Q: The target is an acylphosphatase from Planctomycetota.

Target sequence: MMRRRLIYHGRVQGVGFRYTVRSIARRHAVIGWVKNLPEGTVELVVEAEAAEMAGFLADVAARFEGHIDSTDDLSPGDEPLSGFSIRH

Starting binder: SSEFRANSSQAELKKELADVKDDISEVLSARGLSKKEIKAILDQLLKEAKGDKRKQVIYLEKYFQRLAAQ

Structure prediction before any mutation:
């Protein structure tokens, strides 16, 4: 199991990013959450086995090609996670 | 496609409906629609969906996919 904490920059709010990410998460064995941040970015915390993580993140990147300008990879927390949700 | 599995619980469907309504609202707001206009659109979509909560989610997801493709 690995956990990633990513901040997506670009045209990522107002385009259905959070709902689409959760929809993609249903096709993968991942848990975590996705949240809009006040500065116009989207935060993703996701936990999965390495192969599922790679597939999930590749699907997100492919879906939002042309919208994502950059992605920060931050130190993940250790909070307990359950399911995959949208946070507000 | 974003179709649900047939065995989704009512609690899961309620959360899914709320989530898709929120995402539609976010996109419409970013395009300049007022809260009143967004509510009218959502109310009309739910009226058009005609059916149980599962059918409402599917209908709104199809609308959302068309909206997101713009």
């Amino acid at each position: 199991m690995m956990r990633r904490r990513l901040i997506y920059h670009g045209r990522v709010q107002g385009v259905g990013f959070r709902y689409t990410v959760r929809s993609i998460a249903r096709r993968h064995a991942v848990i975590g959450w996705v949240k809009n941040l006040p500065e116009g970015t989207v935060e993703l915390v996701v936990e999965a086995e390495a192969a599922e993580m790679a597939g999930f993140l590749a699907d997100v990147a492919a879906r939002f090609e042309g919208h994502i300008d950059s992605t920060d990879d931050l130190s993940p927390g250790d909070e307990p996670l359950s399911g995959f949700s949208i946070r507000h | 496609s974003s179709e649900f599995r047939a065995n989704s619980s009512q609690a899961e469907l309620k959360k899914e409906l709320a989530d898709v309504k929120d995402d539609i609202s976010e996109v419409l707001s970013a395009r300049g629609l007022s809260k009143k206009e967004i509510k009218a659109i959502l109310d009309q979509l739910l009226k058009e969906a005609k059916g149980d909560k599962r059918k409402q989610v599917i209908y709104l997801e199809k609308y959302f996919q068309r909206l997101a493709a713009q």

A: Every structure and outcome here is a computed prediction, not a measurement.

Q: What is the impact of the binder mutations D22L and E26L on binding strength?

A: Predicted binding strength decreases. In the starting binder's first helix, D22 rests against target H88, while E26 touches target G14, forms a salt bridge with R18 and hydrogen bonds to N36. With two leucines, the binder has no reliable placement. Losing the polar bonds of E26 is a plausible cause, though the two mutations cannot be separated here.

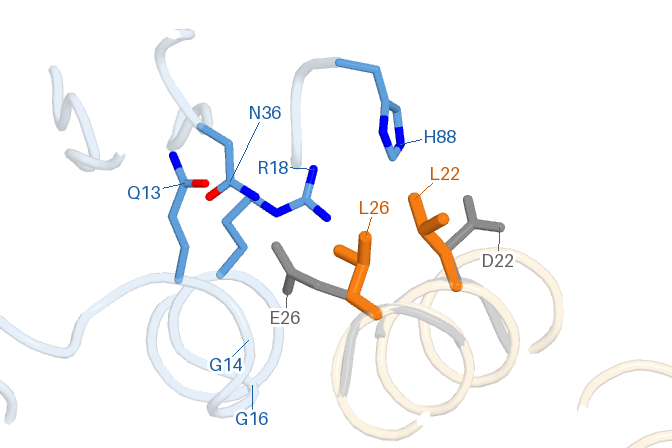
D22L and E26L are overlaid on the earlier pose near target G14, R18, N36 and H88, with old side chains gray, new ones orange and target residues blue. Only one of the repeated predictions is pictured each time, with dashes for its possible hydrogen bonds; the text follows the consensus of the predictions, so the two can differ.

Q: Back on the starting design, are E26D and F64D good or bad for binding?

A: Bad, by prediction, and the pose is uncertain. Binder F64, in the third helix, originally lies against target G16 and Y19. Aspartate there replaces a broad nonpolar ring with a small charge, while E26D shortens the side chain that reaches target R18 and N36. Either could be responsible.

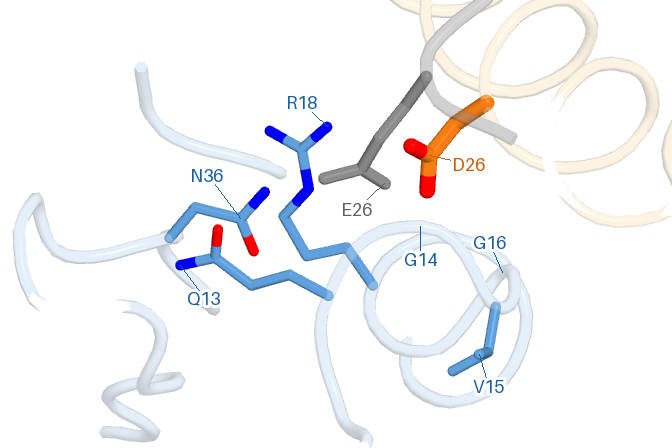
E26D is shown with target G14, R18 and N36.

Q: With V27N instead, would the binder hold the target more firmly?

A: No, less firmly in the prediction. Binder V27, in the first helix, sits against the target loop at G14 and V15. The asparagine design finds no convincing pose, which suggests that a polar amide suits this nonpolar contact poorly.

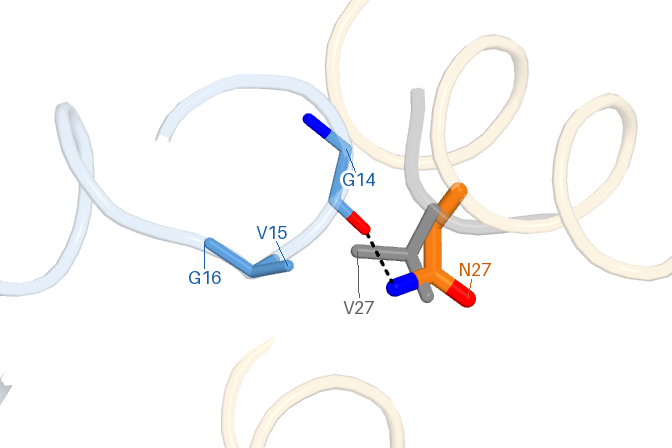
V27N is shown beside target G14, V15 and G16.

Q: Might a design with F4W and V27A be expected to bind more poorly?

A: Yes, poorer binding is expected. Binder F4, in the opening loop, leans on target R26, and tryptophan enlarges that ring. Alanine trims the valine that meets target G14 and V15. No dependable pose emerges, and neither mutation can be blamed alone.

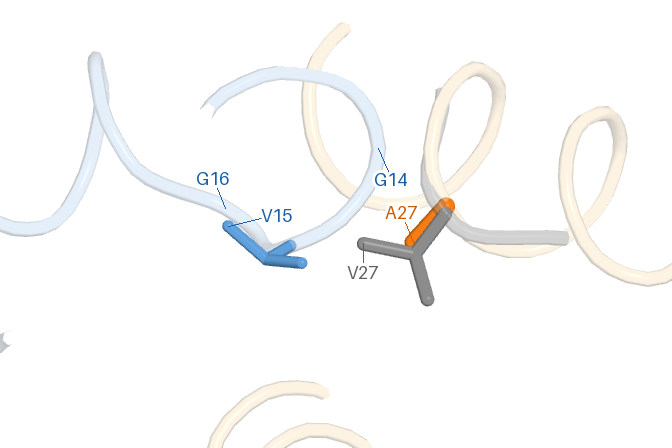
V27A is overlaid on the earlier pose beside target G14, V15 and G16.

Q: What does E26D alone do to binding strength?

A: Computed binding strength drops, so the start remains the running best. Aspartate keeps the charge but is one carbon shorter, and the binder's placement becomes unclear. The likely lesson is that the acid needs glutamate's length to reach target R18 and N36.

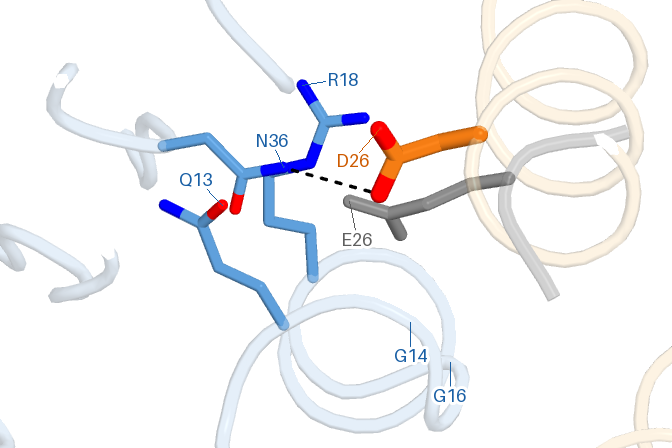
E26D is shown among target Q13, G14, R18 and N36.

Q: Good or bad for binding: R5F with E61D?

A: Very good, by prediction, and both mutations enter the running best. Binder R5, in the loop, has no consistent target contact, whereas F5 lies against target R26. In the third helix, D61 keeps the contact and hydrogen bond that E61 makes with target Y19. Binder E16 stops packing against target R26, and binder V27 leaves target G14. Replacing a positive charge with a ring near an arginine may help, but neither mutation's share is isolated.

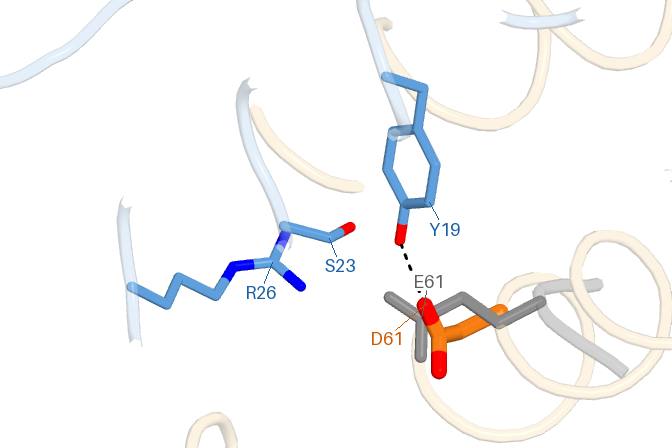
E61D is shown with target Y19, S23 and R26.

Q: If that design took D61L, would it grip the target more firmly?

A: No, its modelled grip is far weaker. Leucine could still offer a surface to target Y19, but its side chain cannot make the hydrogen bond that D61 does, and no trustworthy pose results. Since both glutamate and aspartate make that bond, a polar partner for the tyrosine seems important.

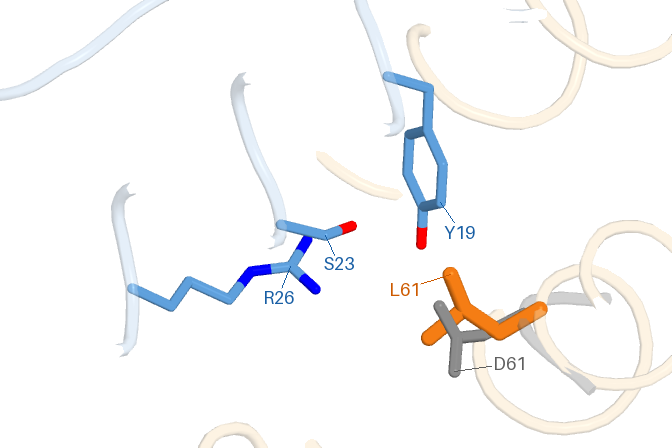
D61L is overlaid on the earlier pose near target Y19, S23 and R26.

Q: Should D19E with D22E be expected to weaken binding?

A: Yes, much weaker binding is expected. In the binder's first helix, E19 touches target I86 just as D19 does. Binder D22 only grazes target H88, while E22 packs against it, hydrogen bonds to it and forms a salt bridge with target R18. These added contacts do not explain the decline.

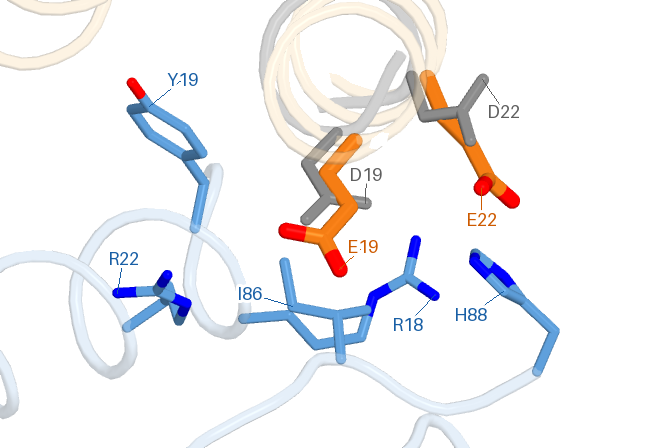
D19E and D22E are shown with target R18, I86 and H88.

Q: How does S8M affect binding strength?

A: Predicted binding strength rises sharply, and M8 joins F5 and D61 in the running best. In the binder's loop, S8 makes no lasting target contact, and M8 only brushes target R22. The gains lie elsewhere: binder K15 hydrogen bonds to the backbone of target I86, binder E16 hydrogen bonds to target Y19, and binder D23 packs against target R18. Methionine may act indirectly, by changing how the first helix sits.

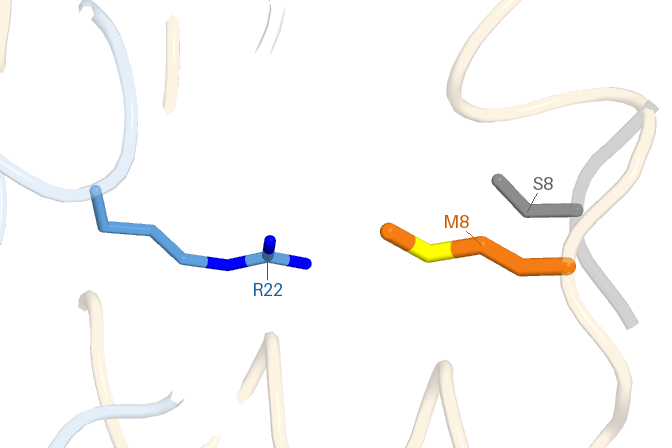
S8M is shown with target R22.

Q: Is F4Q good or bad for binding?

A: Very bad, as computed. In the running best, F4 lies against target R22 and R26. Glutamine trades this for a hydrogen bond to R26. Binder M8 gains contact with that arginine, but binder F5 loses it, and the recently gained contacts of binder K15 and D23 disappear. A flat ring against the arginines appears to be worth more than the hydrogen bond.

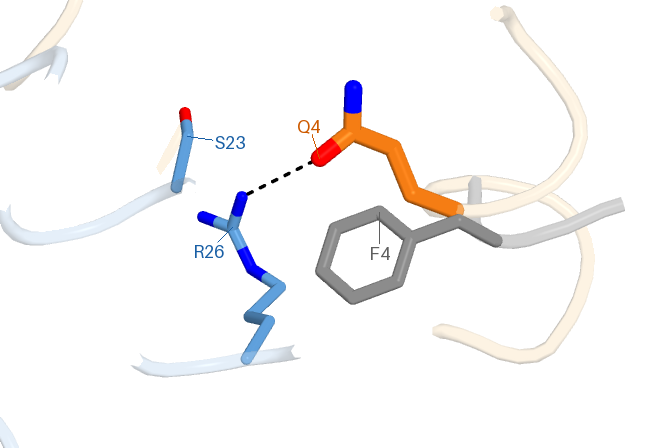
F4Q is shown near target S23 and R26, with the old binder overlaid on the new pose.

Q: Would F4K give the binder a firmer hold?

A: No, the predicted hold is far looser, with no clear pose. Lysine removes the ring and puts a positive charge at a position facing target R22 and R26, so repulsion may add to the lost packing.

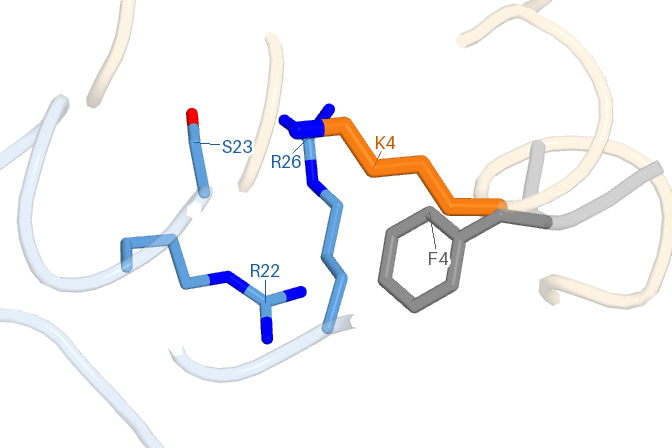
F4K is overlaid on the earlier pose near target R22, S23 and R26.

Q: Might the F4E design bind more poorly?

A: Yes, far poorer binding is expected. Binder E4 forms a salt bridge with target R26, but the ring's packing is gone, and binder D61 loses its own salt bridge to that arginine. Binder K15 also loses its bond to target I86, and binder D23 its packing against target R18. Complementary charge apparently cannot replace the ring.

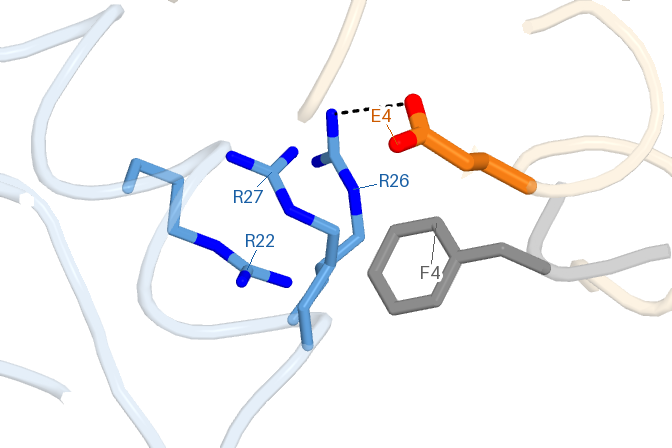
F4E is shown with target R22, R26 and R27.

Q: What is the effect of D19N on binding strength?

A: Modelled binding strength falls steeply. Binder D19 touches target I86 in the running best, and the similarly sized but neutral asparagine leaves the pose unresolved. That contact alone does not explain the loss. Charge may matter, since D19 pairs with target R22 in the starting design, although the design containing E19 keeps the charge and also fares badly.

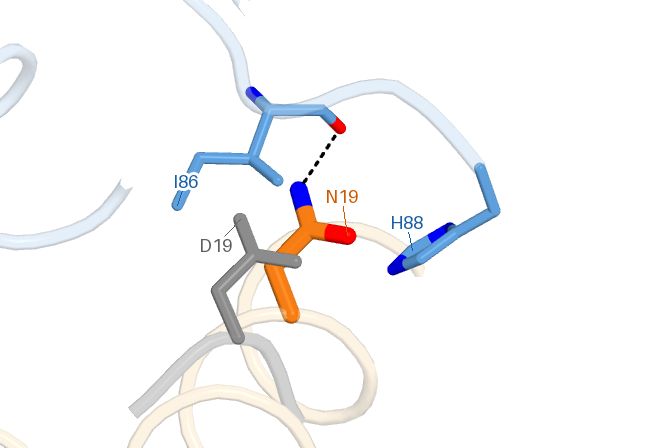
D19N is shown with target I86 and H88.

Q: Good or bad for binding: E26F?

A: Very bad in the prediction. Binder E26 nestles against target G14, hydrogen bonds to its backbone and to N36, and pairs with R18. A phenylalanine side chain can make none of those polar bonds, and the binder cannot be placed with confidence. Together with the leucine and aspartate designs, this points to a need for both charge and reach.

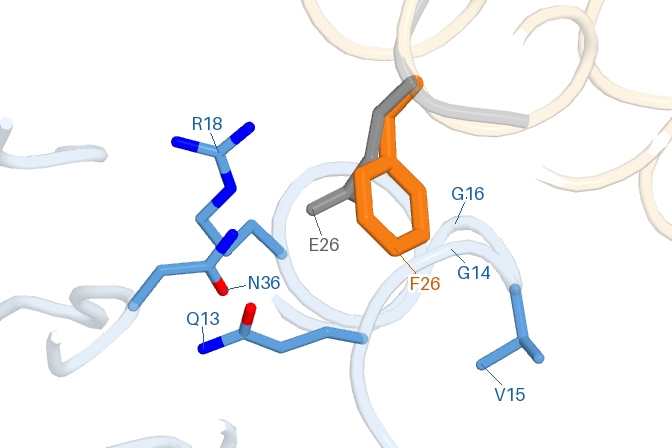
E26F is overlaid on the earlier pose near target G14, R18 and N36.

Q: With F4Y and D22Y, would the binder hold on more firmly?

A: No, far less firmly, as modelled. Binder Y4 still lies against target R26 but hydrogen bonds to R22 instead of packing against it. Binder Y22 makes fuller contact with target R18 and H88, which D22 only skims. Meanwhile binder K15 loses its bond to target I86, and binder D23 its packing against R18. The added bulk may shift the first helix, but either tyrosine could be responsible.

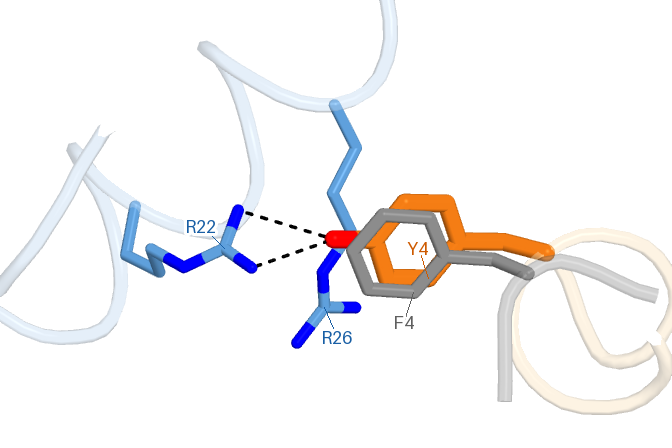
F4Y is shown with target R22 and R26.

Q: Is poorer binding to be expected from D23A?

A: No, it is predicted to bind better, and A23 enters the running best. Binder D23, in the first helix, touches target R18 and Y19, hydrogen bonds to their backbones and forms a salt bridge with R18. Alanine keeps only the packing against Y19. Binder F5 also leaves target R26, and binder K15 and E16 lose their hydrogen bonds to target I86 and Y19. The contacts do not explain the gain; perhaps stripping water from aspartate costs more than its bonds repay.

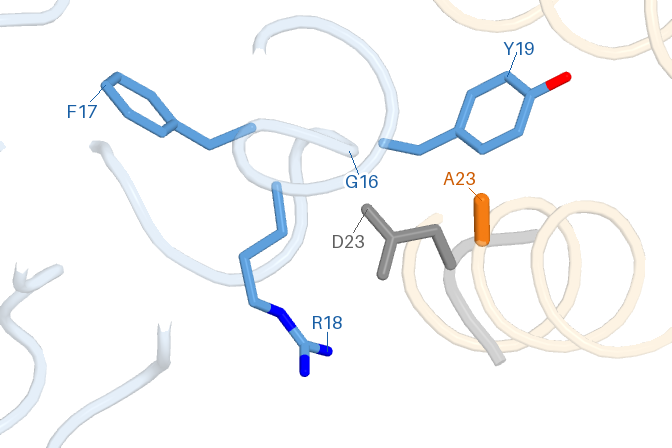
D23A is shown with target G16, F17, R18 and Y19.

Q: From there, how does A23Q change binding strength?

A: Predicted binding strength decreases greatly, so alanine stays. Beyond alanine's contact with target Y19, glutamine touches R18 and hydrogen bonds to the Y19 backbone. Binder F5, D22 and E26 also gain contacts with target R26, R18 and N36, respectively. Again, extra contacts do not track the outcome. With alanine ahead of both aspartate and glutamine, this spot seems to prefer something small and nonpolar.

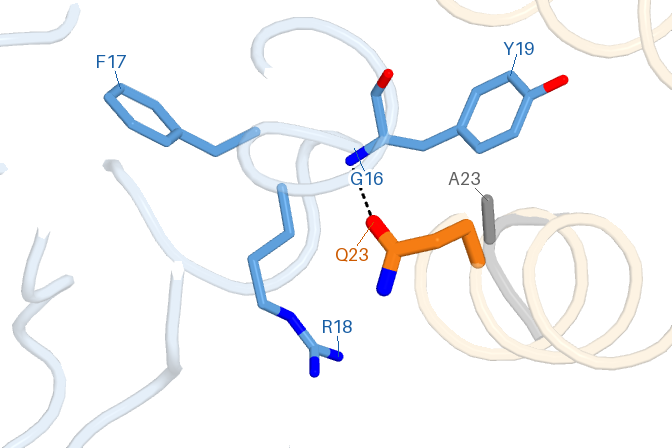
A23Q is shown with target G16, F17, R18 and Y19.

Q: Which design ranks highest overall?

A: The one carrying R5F, S8M, D23A and E61D. It is predicted to bind far better than the start, and its interface is modelled with confidence.

Final binder: SSEFFANMSQAELKKELADVKDAISEVLSARGLSKKEIKAILDQLLKEAKGDKRKQVIYLDKYFQRLAAQ

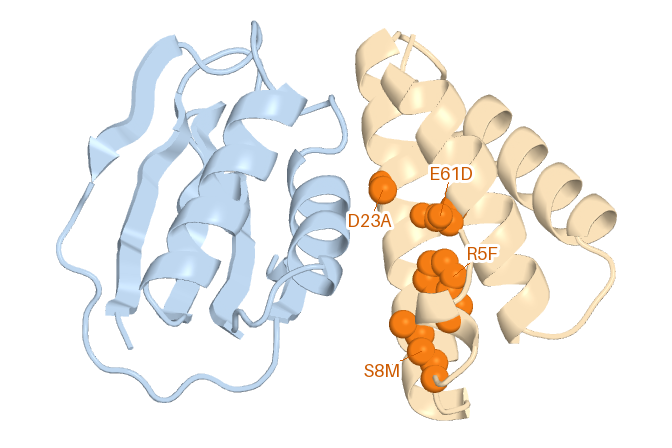
The whole final complex is shown with the target pale blue, the binder pale orange and the side chains that differ from the start as orange spheres.

Q: What does this target want from a binder?

A: The predictions favor a binder that surrounds target Y19, with nonpolar V20, small A23 and aromatic F64 against it and D61 supplying a hydrogen bond. Along the neighboring target loop, they favor nonpolar contacts: binder A30 on G14, V27 on V15 and F64 on G16. Binder position 26 does best as glutamate, long enough to reach target R18 and the G14 backbone.

Near target R22 and R26, the favored arrangement has binder E16 pairing with both and F4 lying against R26. The predictions also favor keeping binder D19, M8 and F5, although none holds a steady contact in the final interface and F5 is only assessed together with D61.

They disfavor polar or charged replacements for binder F4, a shorter or nonpolar residue at 26, asparagine at 19 or 27, leucine at 61 and larger polar residues at 23. Extra hydrogen bonds and salt bridges do not by themselves mean stronger predicted binding to this target.